The target is an acetyltransferase of the GNAT family, from Enterobacteriaceae.

Target sequence: MSTITIFPTSPYDKTCLQLQDELSATLQQITGSSGRASFDTSAWGERDIFLLACNNNIAVGCGALREVSAEIGEIKRLYARPETRGVGAQLLQALERHALSHGFKTLWLETRKINQRAVAFYLRNGYQICENYGRYAGRPEAVCFEKRLPER

The starting binder is a helical miniprotein of 90 residues: MSEDDMFAIYLRMKREMAEQKGISFSEYLAKYLENAIDRGLLTNDEEDKRFVKKKSPNLTDPDPKVLRRLIRIRRKVYRAFLRRLRRGRR

A model of the two together, with the target as the first chain:
């Protein structure tokens, strides 16, 4: 059985940049937008996190959480290589565990409506559609999700 | 890759973030760890908690021994997070 190790690391690490490039290429093909512009790491704070998932030292996925406010975090750059199983869900759960332990109450994310695999994935993982927030307000191609984290 | 290697990569990024914000790395770590204690992320070492809760004017001009201890404590929090991920996968 493959062992998936998930750990915090730098989004600027070469391996992490490669995974982000793969995600950007995939999103560009599916939606016409790479999603790269909405992910700015220059102002990362103490509660922001970038996770890498490896299978026996081979990178298989990544994901990030960024602070929006005191109680709200946003999931960005969630990606699992296509030949993997369950890596995306494990990364999402790790991001949620990080969020809960760092004082976040609600997680937000956006994906494009046309990206039906992502939509189904977040619904399966307990996210609910919410009003488009921030830069996504007034953008009909976007669908925004929220999940309330359990009380500690 | 060892947990120490993973932590070193992670810590280097956090040091760069502190530089970008114009605060010392000691100050950055101390602030994180105070919040971590309040959130229950450092539970098993009362001397470490007391060390962190003691706010020092010299965090802007840090003693290397203070920085080394803050890093050691930060690593304990990092390792605890990794252990929770392994346990929670079930």
């Amino acid at each position: 059985m493959s062992t998936i190790t998930i750990f915090p690391t730098s989004p600027y690490d070469k391996t992490c940049l490669q995974l982000q490039d793969e995600l950007s290429a995939t999103l560009q093909q599916i939606t016409g937008s790479s999603g790269r512009a909405s992910f700015d790491t220059s102002a990362w704070g103490e509660r922001d996190i970038f996770l890498l998932a490896c299978n026996n030292n081979i990178a298989v996925g990544c994901g990030a959480l960024r602070e929006v406010s005191a109680e709200i975090g946003e999931i960005k750059r969630l990606y699992a290589r296509p030949e993997t199983r369950g890596v995306g869900a494990q990364l999402l759960q790790a991001l949620e565990r990080h969020a809960l332990s760092h004082g976040f109450k609600t997680l937000w994310l956006e994906t494009r409506k046309i990206n039906q695999r992502a939509v189904a994935f977040y619904l399966r993982n307990g996210y609910q559609i919410c009003e488009n927030y921030g830069r996504y307000a007034g953008r009909p191609e976007a669908v925004c999700f929220e999940k309330r984290l359990p009380e500690r | 890759m060892s947990e120490d290697d993973m932590f070193a990569i992670y810590l280097r990024m956090k040091r760069e973030m502190a530089e970008q914000k114009g605060i010392s790395f000691s100050e950055y770590l101390a602030k994180y760890l105070e919040n971590a204690i309040d959130r229950g992320l450092l539970t098993n070492d009362e001397e470490d908690k007391r060390f962190v809760k003691k706010k020092s004017p010299n965090l802007t001009d840090p003693d290397p021994k203070v920085l080394r201890r803050l890093i050691r404590i930060r690593r304990k929090v990092y390792r605890a997070f990794l252990r929770r991920l392994r346990r929670g996968r079930r």

The site spans the target's first strand and the loop after it (Ile4 to Tyr12), a loop around Trp44 and Glu46, and a helix running through Ala94 and His102. All structures and binding effects here are computed, not measured.

Each round makes replacements in the parent, the best binder so far, and is judged against it. Replacements carry forward only when the variant improves on the parent.

## Round 1

In which direction do p.Lys21Pro and p.Phe81Leu push binding?

Prediction: Sharply downward. In the parent, Lys21 of helix 1 grazes the target's Trp44 and Gly45, while Phe81 of helix 4 rests on its Pro8 and His98. The variant has no reliable placement. Proline may disrupt the helix, or leucine may cover less surface than the ring.

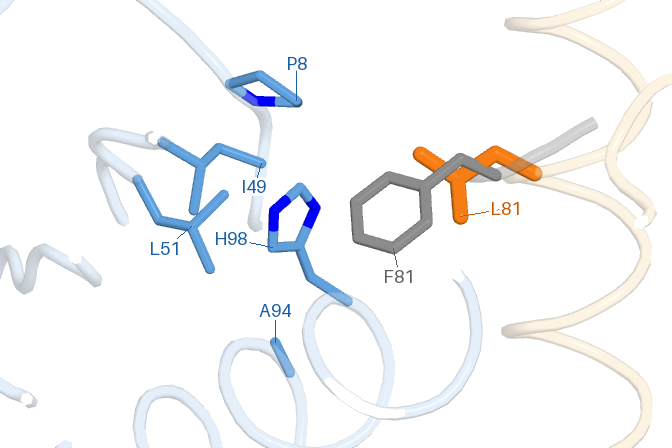
p.Phe81Leu laid onto the parent's pose near Pro8 and His98, with the old side chain gray, the new one orange and target residues blue. Throughout, dashed lines are the polar contacts of just the one model drawn; the text counts only contacts that most of the models share.

## Round 2

Would the binder bind better or worse after p.Gln20Phe and p.Lys21Phe?

Prediction: Much worse. These helix 1 positions only brush the target, Gln20 at Ser42 and Lys21 at Trp44 and Gly45. The variant's pose is uncertain, but two greasy rings may be ill suited to the interface's rim.

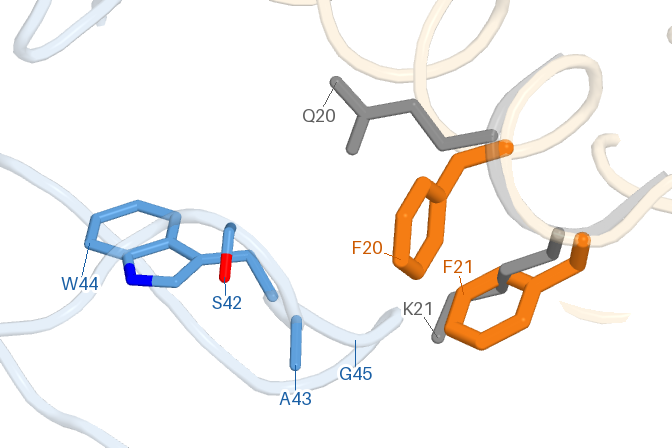
p.Gln20Phe and p.Lys21Phe laid onto the parent's pose, beside target residues Ser42 to Gly45.

## Round 3

Would you expect p.Leu82Glu and p.Arg84Glu to destabilise the binder–target complex?

Prediction: Yes, the complex is likely much less stable. On helix 4, Leu82 lies against the target's Phe7, and Arg84 just reaches its Arg97. No dependable pose emerges. Glutamate might suit Arg97, but a charge against Phe7 could cost more.

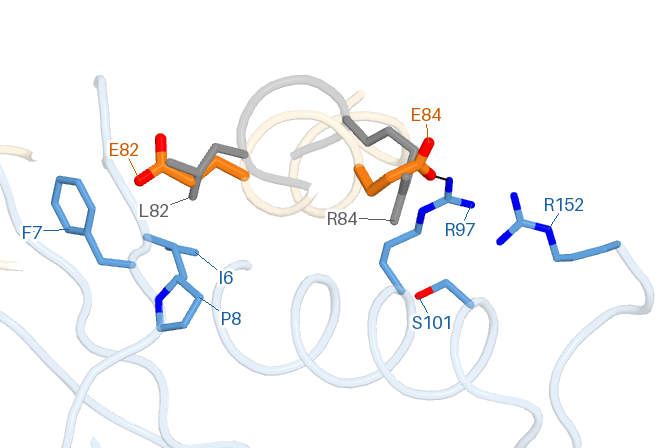
p.Leu82Glu and p.Arg84Glu near the target's Phe7 and Arg97.

## Round 4

Which way do p.Met6Lys and p.Tyr32Val move binding?

Prediction: Downward. Met6 of helix 1 touches the target's Phe7. Tyr32 of helix 2 lies against the target's Glu46 and His102, hydrogen bonding to the latter. The new contacts are uncertain, though valine lacks tyrosine's reach and hydroxyl and is a poor helix former.

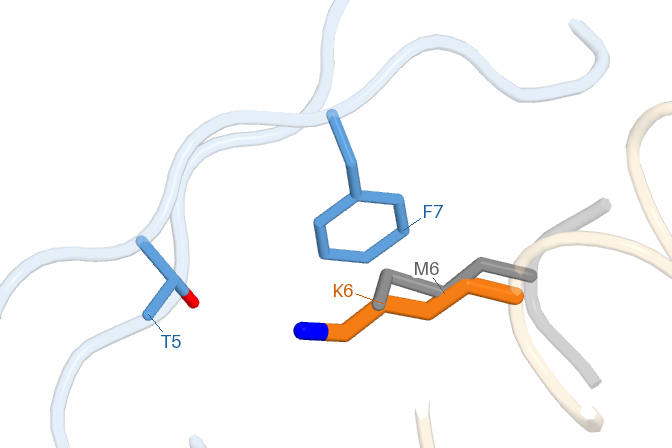
p.Met6Lys beside the target's Thr5 and Phe7.

## Round 5

Would the binder bind better or worse with p.Tyr10His?

Prediction: Far worse. Tyr10 of helix 1 covers the target's Pro8 and Thr9, and the variant cannot be placed with confidence. This lone replacement suggests that the smaller, more polar histidine ring is a poor substitute against proline's nonpolar surface.

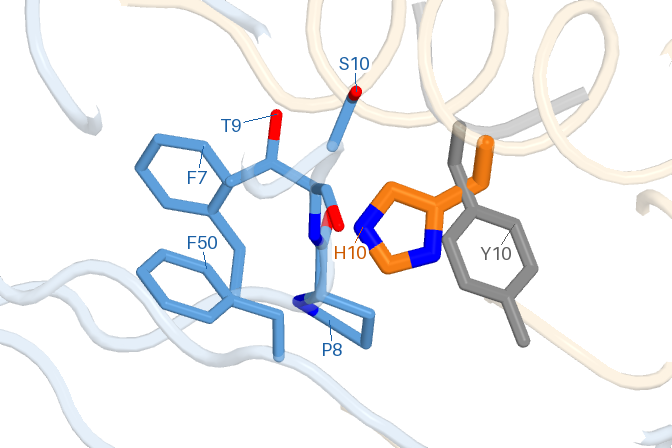
p.Tyr10His laid onto the parent's pose, near the target's Pro8 and Thr9.

## Round 6

Should p.Ile9Val and p.Gln20Arg destabilise the complex?

Prediction: Yes, it is likely destabilised. Both sit on helix 1, where Ile9 skims the target's Thr9 and Ser10, and Gln20 its Ser42. With such marginal contacts and no trustworthy new pose, the interface does not explain the loss.

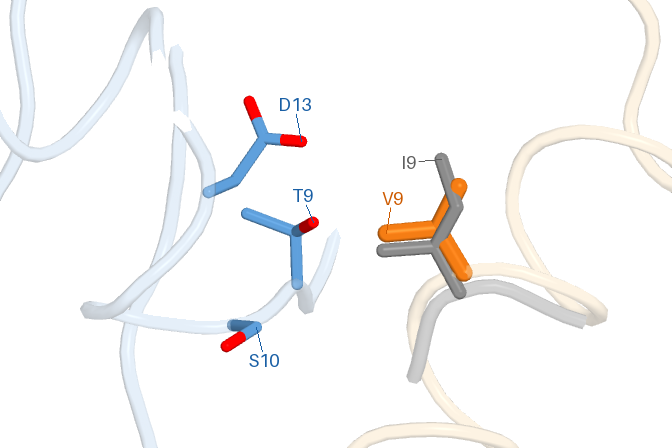
p.Ile9Val near the target's Thr9, Ser10 and Asp13.

## Round 7

In which direction does p.Asn35His push binding?

Prediction: Steeply downward. Asn35 of helix 2 hydrogen bonds to the target's Glu46. The variant finds no convincing pose, perhaps because the bulkier ring cannot reproduce the small amide's bonding geometry.

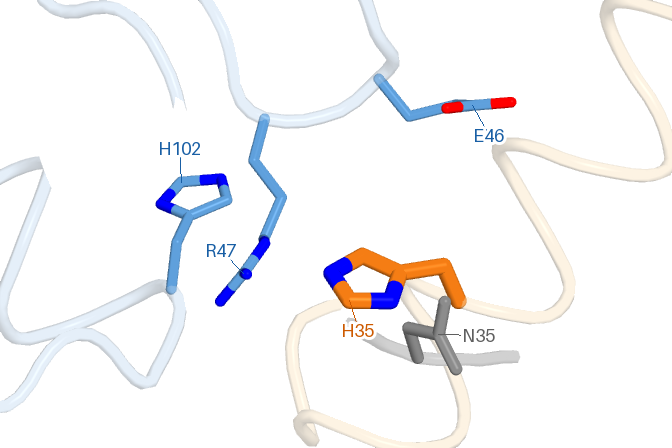
p.Asn35His among the target's Glu46, Arg47 and His102.

## Round 8

Would the binder fare better or worse after p.Lys14Ile and p.Tyr78Arg?

Prediction: It should bind much worse. Lys14 of helix 1 lightly touches the target's Gly45, Glu46 and Asp48. Tyr78 of helix 4 sits against the target's Pro8 and hydrogen bonds to its backbone. The variant's placement is unresolved; losing either the charge beside an acidic loop or the ring on proline could be responsible.

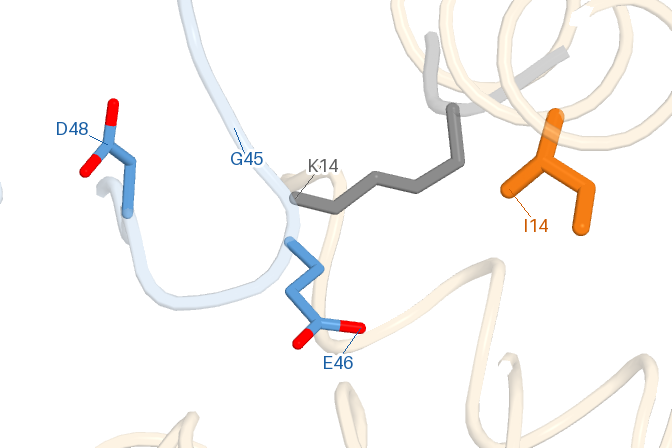
p.Lys14Ile laid onto the parent's pose, by the target's Gly45, Glu46 and Asp48.

## Round 9

Would you expect p.Tyr10Lys and p.Gln20Asn to destabilise the complex?

Prediction: Yes, probably severely. Tyr10 again leaves the target's Pro8 and Thr9, while Gln20, scarcely touching its Ser42, is shortened. No credible pose results. Given round 5, losing tyrosine is the likelier cause, although this pair cannot establish that.

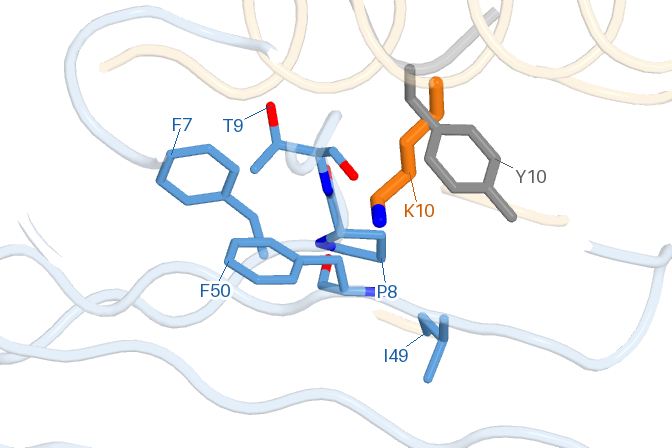
p.Tyr10Lys laid onto the parent's pose, near the target's Phe7, Pro8 and Thr9.

## Round 10

Where do p.Arg39Gln and p.Arg84Glu take binding?

Prediction: Far downward. Arg39 of helix 2 leans on the target's His102 and makes hydrogen bonds involving the backbone there and with Arg152, despite the like charge of nearby target Arg47. Arg84 grazes the target's Arg97. The variant's pose is unreliable, and although p.Arg84Glu also appears in round 3, neither round isolates it.

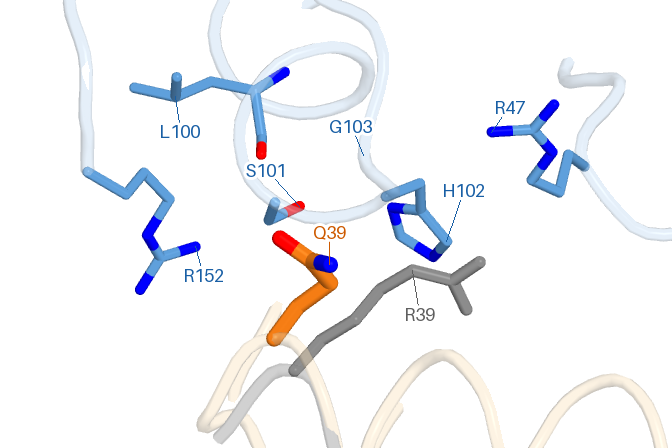
p.Arg39Gln near the target's Arg47, His102 and Arg152.

## Round 11

Would the binder hold the target more or less tightly after p.Met17Tyr and p.Leu41Thr?

Prediction: Much less tightly. Met17 of helix 1 nestles against the target's Trp44 and Gly45, and Leu41, in a binder loop, against its Ser101 and His102. The new arrangement is uncertain. A rigid ring may fit less well than flexible methionine, or threonine may offer too little nonpolar surface.

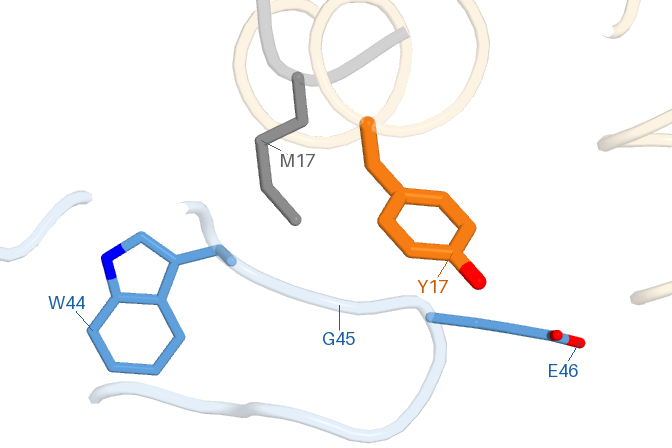
p.Met17Tyr beside the target's Trp44, Gly45 and Glu46.

## Round 12

Are p.Met6Lys and p.Leu85Asn likely to destabilise the complex?

Prediction: No, the complex is likely much more stable, and this variant becomes the parent. Lys6 keeps methionine's contact with the target's Phe7, presumably through its hydrocarbon stem. On helix 4, Leu85 touches the target's Ile6 and Ala94; Asn85 keeps Ala94 and adds a hydrogen bond to its Arg97.

Binder Phe81 exchanges the target's His98 for Leu51, and binder Arg89 loses its bond to the target's Ile4 backbone. An amide paired with arginine plausibly helps, but neither replacement is tested alone. Lys6 is evidently tolerable here, which casts suspicion on valine in round 4.

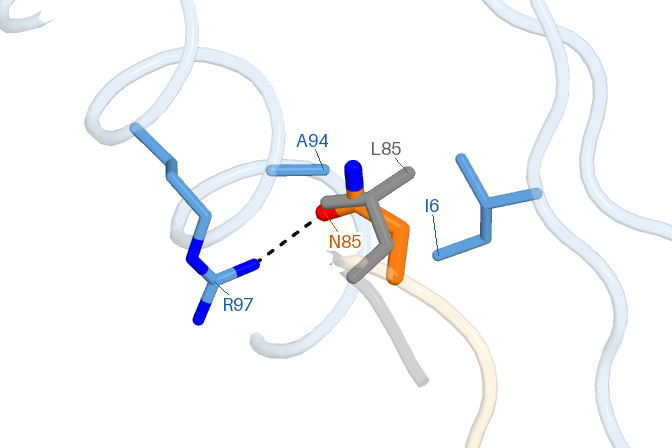
p.Leu85Asn among the target's Ile6, Ala94 and Arg97.

## Round 13

In which direction do p.Tyr32Phe and p.Leu41Phe push binding?

Prediction: Strongly downward. Phe32 rests on the target's Glu46 just as Tyr32 does in this parent, and Phe41 reaches its Ser101 as well as the His102 that leucine touches. The contacts do not explain the drop. The missing hydroxyl or crowding in the binder's loop might.

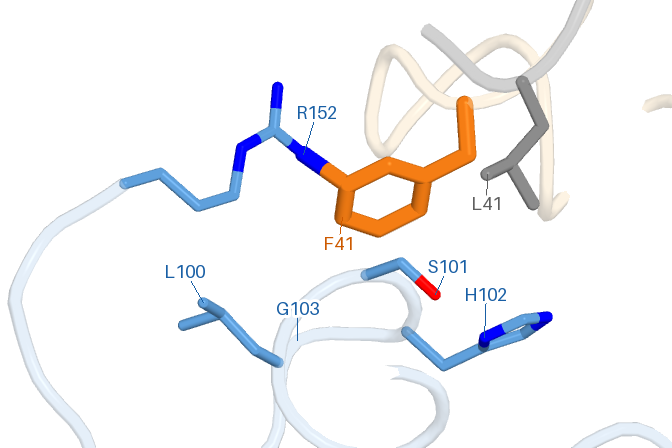
p.Leu41Phe near the target's Ser101, His102 and Gly103.

## Round 14

Would the binder bind better or worse after p.Met13Phe?

Prediction: Better, so Phe13 joins the parent. Met13 of helix 1 touches the target's Ser10 and Pro11. Phenylalanine keeps both and also reaches the target's Tyr12 and Trp44. A broad ring seems to suit this patch of proline and aromatics, and as the only replacement it earns the credit.

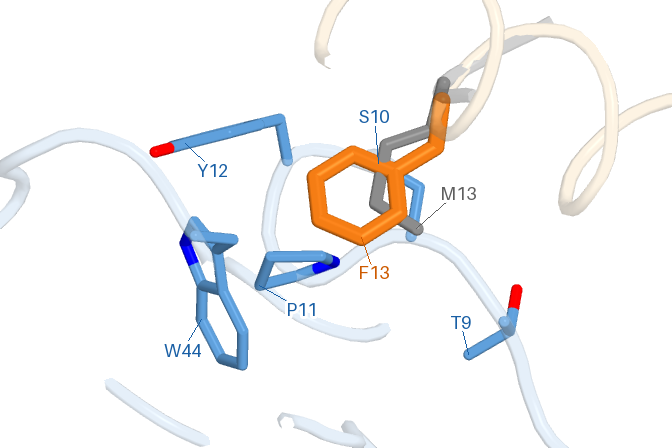
p.Met13Phe against the target's Ser10, Pro11, Tyr12 and Trp44.

## Round 15

Would you expect p.Gln20Arg to destabilise the complex?

Prediction: No, stability likely stays about the same, and the parent stands. Gln20 has no persistent target contact here, whereas Arg20 lies against the target's Tyr12 and hydrogen bonds to it. The cost of immobilising a long, flexible side chain may cancel that gain.

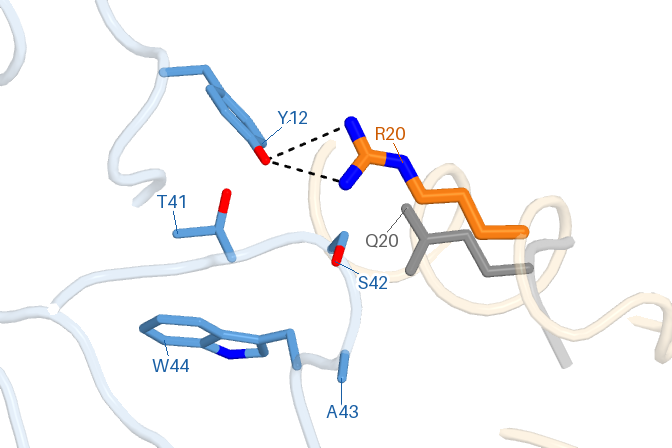
p.Gln20Arg near the target's Tyr12, Ser42 and Ala43.

## Round 16

Which way do p.Arg39Asn and p.Arg86Asn move binding?

Prediction: Upward, and both enter the parent. Asn39 removes the like charge beside the target's Arg47, keeps contact with its His102, adds Ser101 and hydrogen bonds to the Gly103 backbone. On helix 4, Arg86 has no lasting contact, but Asn86 touches the target's Thr5 and bonds to its Ile6 backbone.

Binder Lys14 gains bonds to the target's Gly45 and Asp48 backbones, and binder Met17 reaches its Ala43. Binder Met1, Ile9 and Leu41 lose contact with target Asn57, Asp13 and His102, respectively. Short amides seem suited to exposed backbone, though their contributions cannot be separated. Charge removal may not be the whole story, since round 10 also removes Arg39.

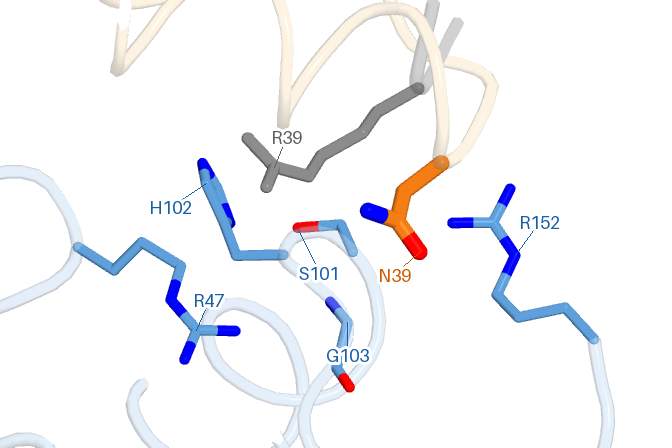
p.Arg39Asn near the target's Arg47, Ser101, His102 and Gly103.

## Round 17

Would the binder bind better or worse after p.Lys31Arg?

Prediction: Neither, it should be similar, so Lys31 stays. On helix 2, both side chains lie against the target's Glu46, and arginine adds a salt bridge. Meanwhile, binder Lys21 and Asn35 lose their packing on the target's Ala43 and His102, respectively, which may offset the benefit.

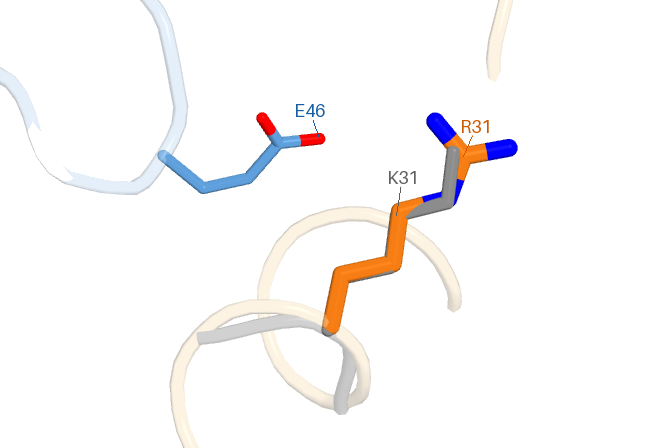
p.Lys31Arg beside the target's Glu46.

## Round 18

Should p.Gln20Arg and p.Asn35Asp destabilise the complex?

Prediction: Yes, it is likely destabilised, and both are discarded. Arg20 trades glutamine's contact with the target's Ala43 for packing and a hydrogen bond with its Tyr12. Asn35 touches the target's Arg47 and His102 and bonds to the His102 backbone, while Asp35 holds no stable contact.

Binder Met1 gains the target's Phe7, but Lys14 loses both backbone bonds and Met17 loses target Ala43. Because Arg20 alone makes little difference in round 15, aspartate is the likelier cause: it lacks asparagine's side-chain hydrogen bond donor.

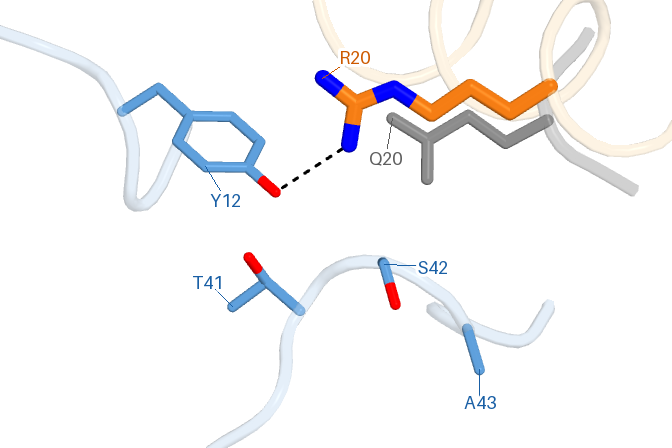
p.Gln20Arg near the target's Tyr12 and Ala43.

## What the target wants

The best design comes from round 16 and carries p.Met6Lys, p.Met13Phe, p.Arg39Asn, p.Leu85Asn and p.Arg86Asn. It is predicted to bind far better than the starting binder, with a confidently modelled interface.

Final sequence: MSEDDKFAIYLRFKREMAEQKGISFSEYLAKYLENAIDNGLLTNDEEDKRFVKKKSPNLTDPDPKVLRRLIRIRRKVYRAFLRRNNRGRR

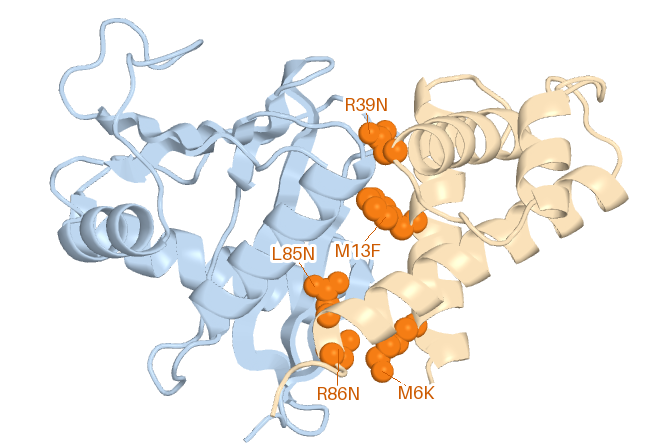
The final complex, with the target pale blue, the binder pale orange and side chains that differ from the start as orange spheres.

The predictions favor aromatic rings over the target's prolines: binder Tyr10, Tyr78 and Phe81 around Pro8, and Phe13 across Pro11, Tyr12 and Trp44. Single replacements support Tyr10 and Phe13 most directly. Binder Leu82 and Lys6 supply hydrocarbon surface to the target's Phe7, and Met17 to its Trp44.

Around this core, they favor small, neutral hydrogen bonders: binder Asn35, Asn39 and Asn86 to the target's His102, Gly103 and Ile6 backbones, and Asn85 to its Arg97. Binder Lys14 and Tyr28 bond to the backbone of the target's Trp44 to Asp48 loop, while Tyr32 spans its Glu46 and His102.

The predictions argue against replacing the binder's Tyr10 or Asn35 and, less firmly because the changes come in pairs, against altering Tyr32 or Leu41, putting proline in helix 1 or placing acids on helix 4. Arginine at binder position 20 or 31 adds an interaction without improving predicted binding.